The target is a putative heavy-metal chelation domain-containing protein from bacteria, and the binder is a nanobody, a single antibody domain that grips mainly with three loops, CDR1 to CDR3.

Target sequence: MSIMTEIRDMALSLAVDHPIPKIAGIVLPPFQPGEQECEDCRFMAMALEGGAAGLSYLLLPDDSADDYRRLSPQAFVGARPERYAEDFGGSDPVRNMLGLAAINAICQQVMRLTDGVPETAADSIGLMEIRDHDRVGMVGFFPPLFKYLHGSGAELVIVEKNPQLVDRYPNLPVTLDITQLKSCTKILCTSTTVLNGTLDEVLAQCRSAEHISVLGPTAGYFPDPLFARGVDVLGGRYVDDGFLLLKLIAEGKRWGGATRKLCFQKPR
Starting binder: QVQLQESGGGLVQAGGSLRLSCVASGRSFSDSLMVWFRQAPGKERKFVAAIYDKWTVYAESVKGRFTISRDNAKNTVHLQMNSLKPEDTAVYYCHSEGAFHFFSYWGKGTQVTVSS

Here is the predicted structure of the unmutated complex.
Amino acid sequence: MSIMTEIRDMALSLAVDHPIPKIAGIVLPPFQPGEQECEDCRFMAMALEGGAAGLSYLLLPDDSADDYRRLSPQAFVGARPERYAEDFGGSDPVRNMLGLAAINAICQQVMRLTDGVPETAADSIGLMEIRDHDRVGMVGFFPPLFKYLHGSGAELVIVEKNPQLVDRYPNLPVTLDITQLKSCTKILCTSTTVLNGTLDEVLAQCRSAEHISVLGPTAGYFPDPLFARGVDVLGGRYVDDGFLLLKLIAEGKRWGGATRKLCFQKPR
Amino acid sequence: QVQLQESGGGLVQAGGSLRLSCVASGRSFSDSLMVWFRQAPGKERKFVAAIYDKWTVYAESVKGRFTISRDNAKNTVHLQMNSLKPEDTAVYYCHSEGAFHFFSYWGKGTQVTVSS
């Protein structure tokens, strides 16, 4: 069973056990494929009645652009978020984008109802406890980690999927070869690997890892499926004010003030 | 609205110095990797230097001659370019790279011309 279907089934089970409001709104920022130098990073959000919300990310291939543009925000108002969560884990990138937003909204509604937002660790990257003898694997590109590597003896490898990124930073240790993760003792992995269906492949390479963190704003769900796979920390964003979040995204403004850090640590 | 604005380019004789600045507006870039790239005529854009906090990395062709620095309070990045050579002639671009390529932005560039 894929990580995506386990996260889906977890969210749908929570929606059986807890009252989940209808969708009050959705924000769908413009999608413009074909950026030459870097992909525009786009976030969308789905808000429920009462203000719980879920973020998702426009991780869409160019040939999904028409399907994305055909979406009407009004069509979502009054629907149950479970309807979209059910699609998560399939082959359609637009349905997976919508499904993740719905899953996050459901999970964060449950966090509101159960006071289930963990007390925030001040330093989620510090939880990796990087030491001089470590070999650190970064899946995706995460500049805040460089602060912890400065002046340390730790080795670094950065695994990316886009060949253009290898050549962009010739002095950075960027590779397309995920087998370089086999010898890494500490792993930091982007949460977009959940959305694009590659997390299980990444984890299969992490044979030496003493610590695995999965980080990214779209990791707004409960961590249980990831903890079962050996992930130690799941870090994302909790939405405090879903209606403010929608407004800020629609206006192209900074939206971090509508959210706070969400950080789950695997129990010892 | 997020914008990166470069300044400080111009014409300088070989052996001279220039200081480039990049002012960011619309969001804090304290959590971003700030990067200088350059593009010579007819060539692809190439990496020059990057900074995150105190961590820095340089292209081999500029190491020892160029220094990147940042002032997070002013949301500004600088590139001090010393001992300039004609081959340093290019449009210099400021680039912000956020975590996992989220919120990546490019400036419009500033021309540096080094005459012999």

Nobody has made or tested any of these binders; the structures and the effects on binding are all computed predictions. Residues are numbered sequentially along each chain, not by an antibody scheme.

The first step was the replacement F102M, in the binder's CDR3. It was predicted to leave the binder no more or less sticky toward the target. F102 had rested against the target's F43, Y57, T192 and P217, and M102 kept only F43 and Y57. Methionine is also large and greasy, which may be why the swap cost nothing. The starting design remained the current lead.

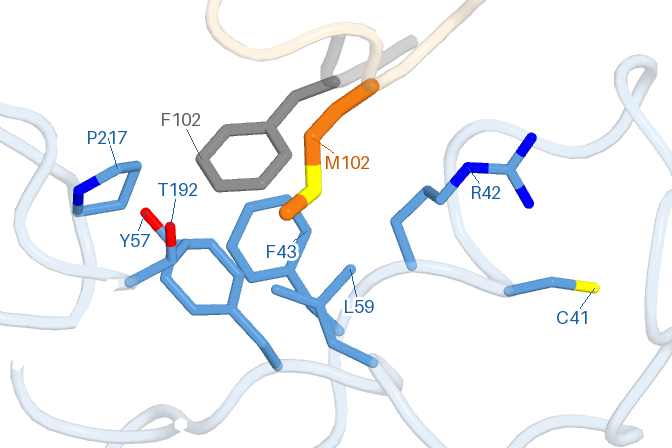
F102M in close-up, with the old side chain in gray, the new one in orange and target residues, including F43, Y57, T192 and P217, in blue. Dashes in these pictures mark polar contacts in a single prediction; the text goes by what most predictions agree on, which may be fewer bonds.

Next came K54R in CDR2 together with A99W in CDR3. Scored against the current lead, the pair's predicted binding was judged better. K54 had touched the target's H150; R54 did too, and its backbone now hydrogen-bonded to H150. A99 had met only F142, whereas W99 reached F142, P143 and P144. A larger aromatic surface probably suits that greasy patch, but the two replacements were never separated, so neither can claim the gain. Both were carried forward.

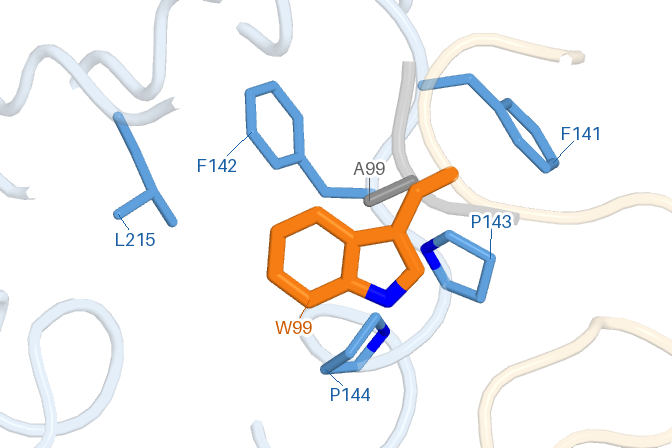
A99W in close-up, with target residues F141, F142, P143, P144 and L215.

The third step changed two CDR2 residues, Y52W and W55L. The model estimated that they greatly diminished binding. In the lead, Y52 lay over the target's P143, P144, F146 and K147, while W55 covered F146, H150 and L172. Neither new side chain could be placed with confidence, so the contacts don't show which replacement did the harm. The lead stayed as it was.

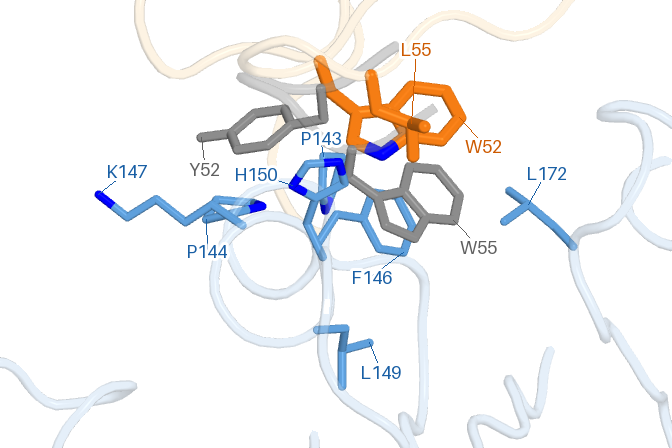
Y52W and W55L in close-up, with target residues including P143, F146, H150 and L172.

F102W and S104R, both in CDR3, were then set against the target: strongly unfavorable, by prediction. F102 had been touching the target's R42, F43 and Y57, and S104 had hydrogen-bonded to E35. Both new side chains lacked a trustworthy position. Arginine's charge should suit a glutamate, so charge alone doesn't explain the drop; the added bulk on both residues may have been hard to fit. The pair was dropped.

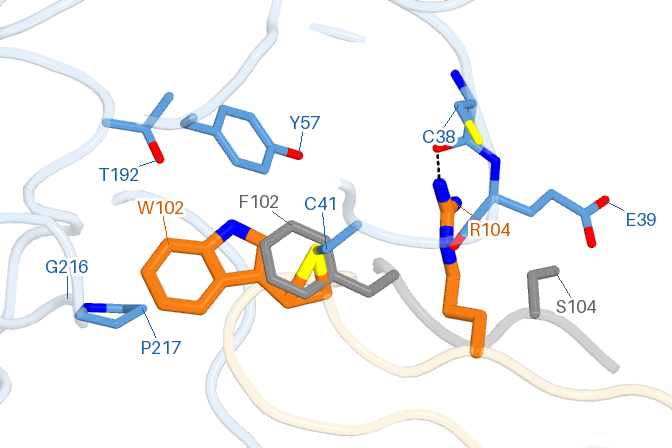
F102W and S104R in close-up, with target residues including C38, E39, Y57 and P217.

Another CDR3 pair followed, F100V and Y105A. The predicted outcome for binding was a steep decline. F100 had touched the target's F142, T190 and G216; V100 kept only T190, though its backbone still hydrogen-bonded with that of F141. Y105 had used its side chain to hydrogen-bond to the backbone of E37, and A105 held nothing steadily. Both replacements removed an aromatic ring, which probably left less surface against the target. The lead did not change.

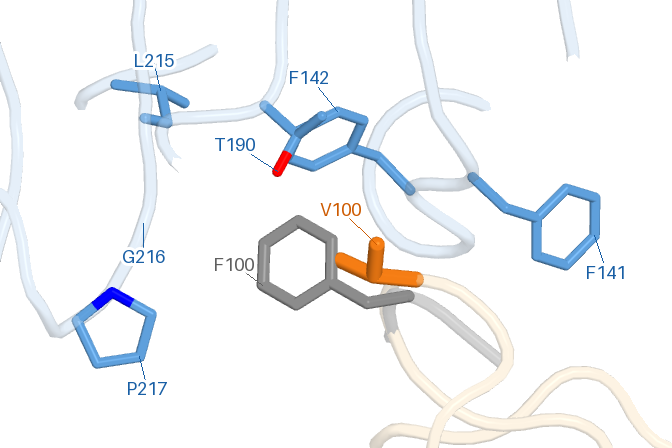
F100V in close-up, with target residues including F141, F142, T190 and G216.

W55Y, in CDR2, came alone. It was predicted to make the binder less sticky toward the target, a plain loss though not a collapse. Tyrosine touched the same target residues as tryptophan had: F146, H150 and L172. The contacts therefore don't explain the result. W55 was kept.

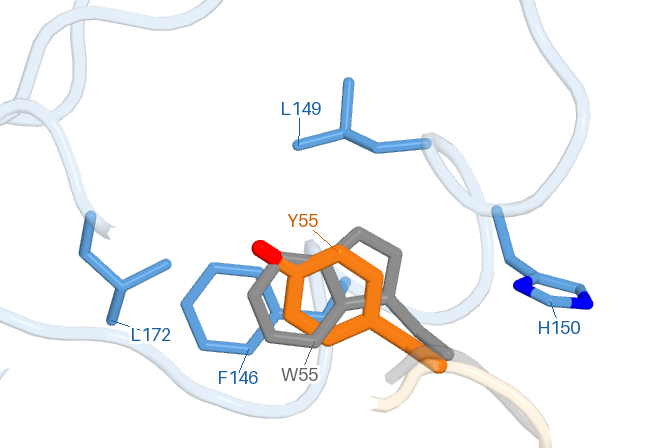
W55Y in close-up, with target residues F146, L149, H150 and L172.

W55D and V57Q, again in CDR2, were scored against the current lead, and the predicted binding was judged far worse. D55 gained a hydrogen bond to the target's H150 but lost F146 and L172. V57 had leaned on N171, while Q57 made only slight contact with N171 and L172. Nearby, L33 lost F146 and R54 lost its side contact with H150. A small, charged aspartate is probably a poor substitute for a broad aromatic ring beside F146 and L172, though V57Q may share the blame. Neither replacement was kept.

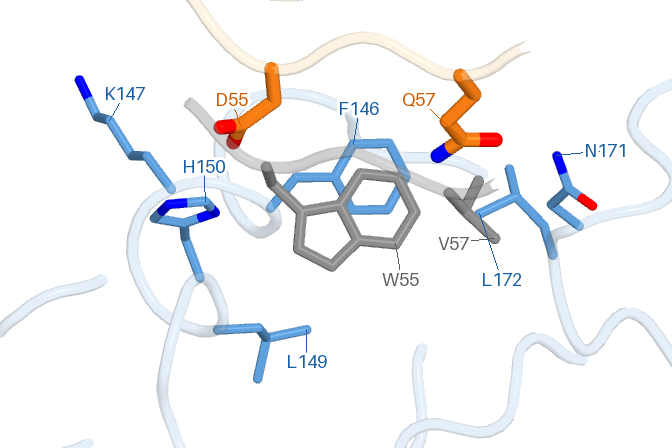
W55D and V57Q in close-up, with target residues including F146, H150, N171 and L172.

The next step paired R54E in CDR2 with F102E in CDR3. The model estimated that the two sharply diminished binding. E54 lost the backbone hydrogen bond to the target's H150 and hardly met that residue at all. E102 kept F43 but lost R42 and Y57, and it sat close to D40. Two negative charges near each other repel, which probably counted against F102E; how much R54E added is unknown. The lead held.

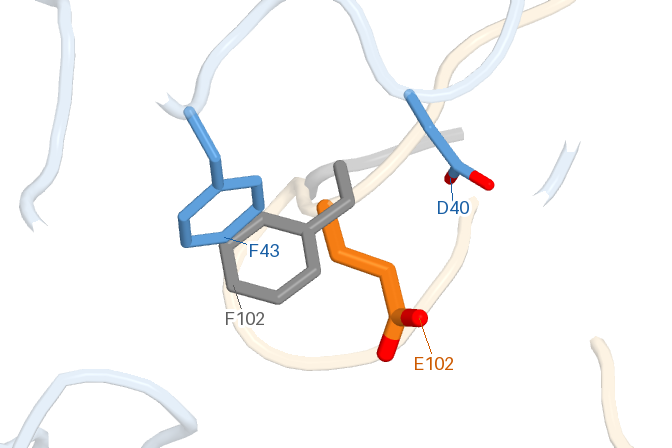
F102E in close-up, the old binder laid onto the new pose, with target residues D40 and F43.

H101G and F102M, neighbors in CDR3, were then tried against the target: favorable, by prediction. H101 had touched the target's F141, E160 and L165 and hydrogen-bonded to E160; G101 gave all that up for a slight brush with C38. M102 kept F43 and Y57 but lost R42. Elsewhere, W55 gained L149, E97 gained Y169 and W99 swapped P143 for P217. The contacts don't clearly explain the gain. F102M alone had been neutral in the starting design, but the background had since changed, so H101G can't be given sole credit. Both became part of the lead.

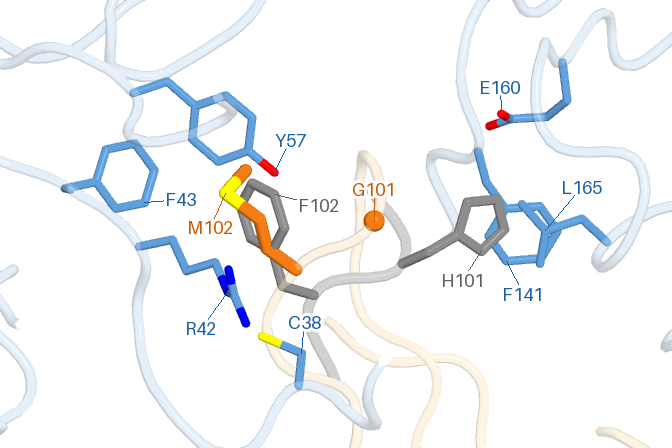
H101G and F102M in close-up, with target residues including C38, F43, Y57, E160 and L165.

L33E in CDR1 and S104G in CDR3 were introduced together. The predicted outcome was a large decline. L33 had nestled against the target's F141, P143 and F146, and the backbone of S104 had hydrogen-bonded with that of C38. Neither new residue was placed confidently. A charged glutamate is likely unwelcome among such greasy neighbors, but S104G could also have contributed. The lead was unchanged.

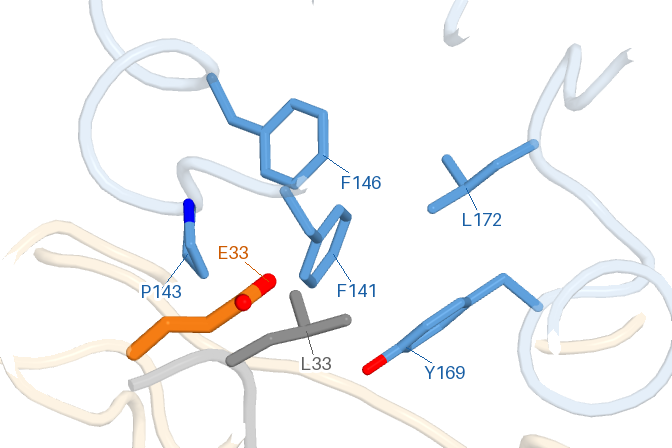
L33E in close-up, with target residues including F141, P143, F146 and Y169.

V57L in CDR2 and F100V in CDR3 came next. Together they were predicted to make the binder far less sticky toward the target. L57 touched N171 and L172, just as V57 had. V100 kept the backbone hydrogen bond with F141 and the contacts with G140 and T190, and added T192, but no longer covered the side chains of F141 and F142. Valine's smaller surface probably fills this spot less well, though V57L was present too. Neither went forward.

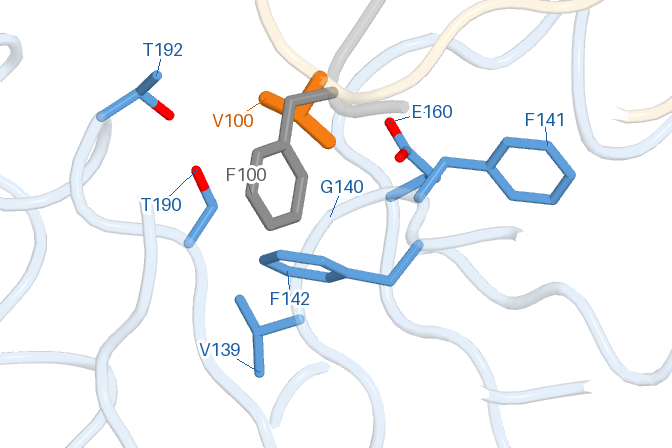
F100V in close-up, with target residues including G140, F141, F142, T190 and T192.

L33S, a single replacement in CDR1, was scored against the current lead, and its predicted binding was judged far worse. Leucine had touched the target's F141, P143 and F146; the serine could not be placed with confidence. A small polar side chain probably offers those greasy residues too little. L33 stayed.

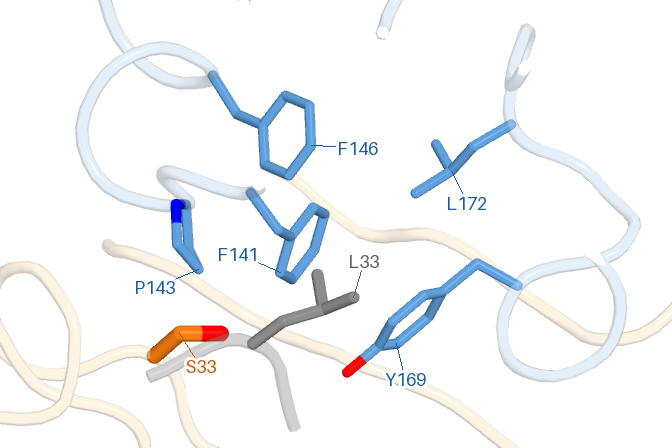
L33S in close-up, with target residues including F141, P143, F146 and Y169.

M102V and F103V, side by side in CDR3, followed. The model estimated that they diminished binding, by a plain margin. M102 had touched the target's F43 and Y57, but V102 held nothing steadily. F103 had rested on C41, and V103 only grazed E37 and C38. F100 also lost its backbone hydrogen bond with F141, while gaining contacts with Y57 and T192. Valine is shorter than methionine and smaller than phenylalanine, so reach may have been the problem. The lead was retained.

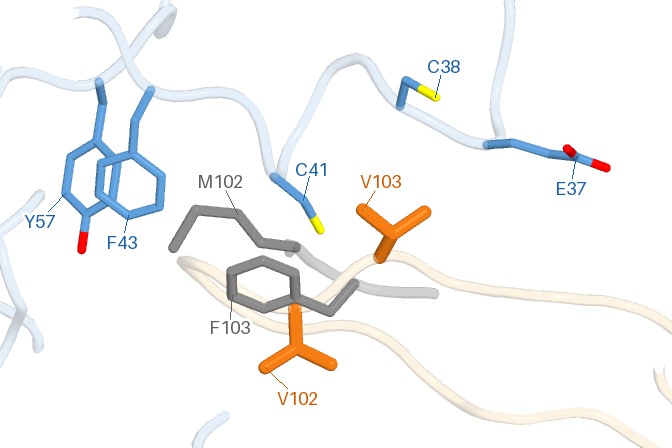
M102V and F103V in close-up, with target residues E37, C38, C41, F43 and Y57.

W55Y was then tried again, now in a lead carrying G101 and M102. Against the target: favorable, by prediction. Y55 kept F146, H150 and L172 and lost only L149. The same replacement had earlier been judged worse, so its effect seems to depend on the surrounding residues, and the contacts don't show how. Y55 was carried forward.

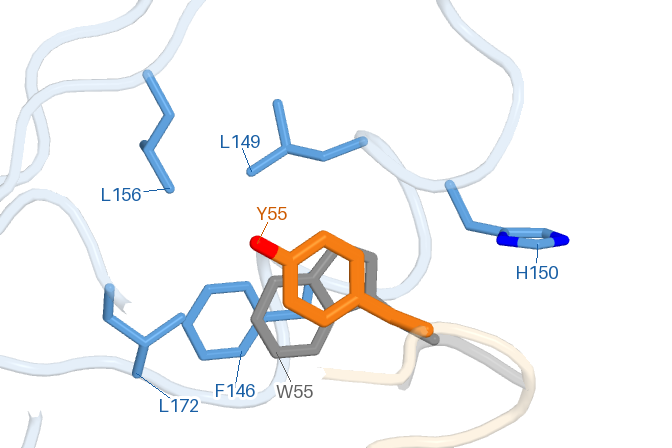
W55Y in close-up, with target residues F146, L149, H150, L156 and L172.

The next change joined G26F in CDR1 with S104Q in CDR3. The predicted outcome was a large decline. G26 had hydrogen-bonded through its backbone to the target's R254; F26 lost that and barely met E39. Q104, by contrast, gained hydrogen bonds to E35 and R168 and a backbone pairing with Q36. Extra polar contacts evidently did not rescue the pair, and the contacts don't settle which replacement hurt. Both were rejected.

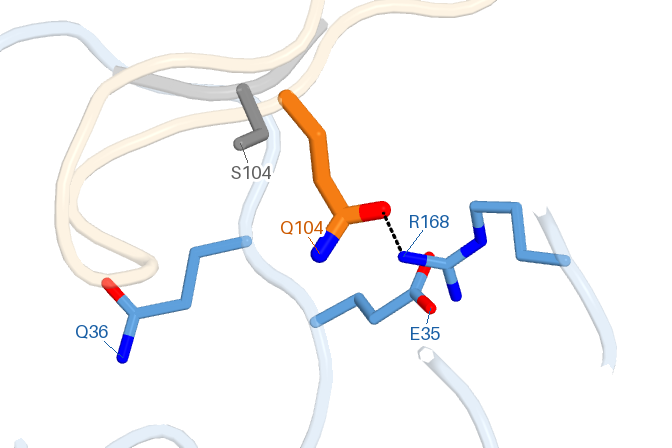
S104Q in close-up, with target residues E35, Q36 and R168.

That left the step-fourteen design as the overall best, with K54R, W55Y, A99W, H101G and F102M. It was predicted to bind far better than the start, with moderate confidence in its modelled interface.

Final binder: QVQLQESGGGLVQAGGSLRLSCVASGRSFSDSLMVWFRQAPGKERKFVAAIYDRYTVYAESVKGRFTISRDNAKNTVHLQMNSLKPEDTAVYYCHSEGWFGMFSYWGKGTQVTVSS

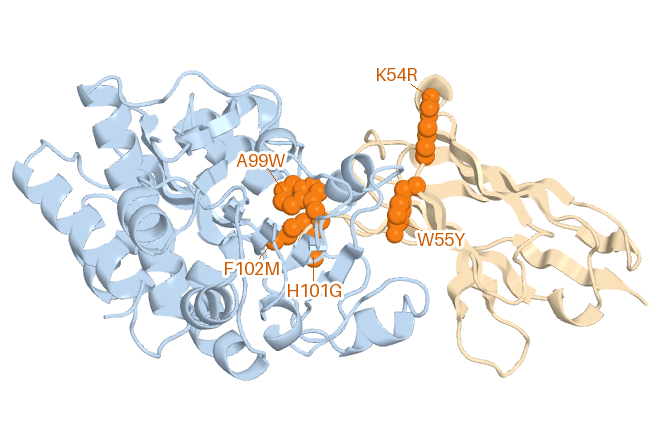
The whole final complex, target in pale blue and binder in pale orange, with the side chains that differ from the start as orange spheres.

For this target, the predictions favor a greasy, largely aromatic binding face. The clearest single position is 33, which wants leucine against F141, P143 and F146: serine alone was very costly, and glutamate fared as badly in a pair. Position 55 wants an aromatic ring over F146, H150 and L172, with the choice between tryptophan and tyrosine depending on the rest of the binder. Position 100 seems to want phenylalanine, since valine failed in both pairs that contained it. Position 102 accepts phenylalanine or methionine near F43 and Y57; tryptophan, glutamate and valine all did worse, though always with a partner. Arginine at 54, tryptophan at 99 and glycine at 101 belong to winning combinations, but their separate worth is unproven. The predictions advise against negative charge near D40, small or polar side chains in the greasy patch, and, more tentatively, changes at S104, where every pair tried fell sharply. They also warn that a new hydrogen bond need not make up for what else a replacement disturbs.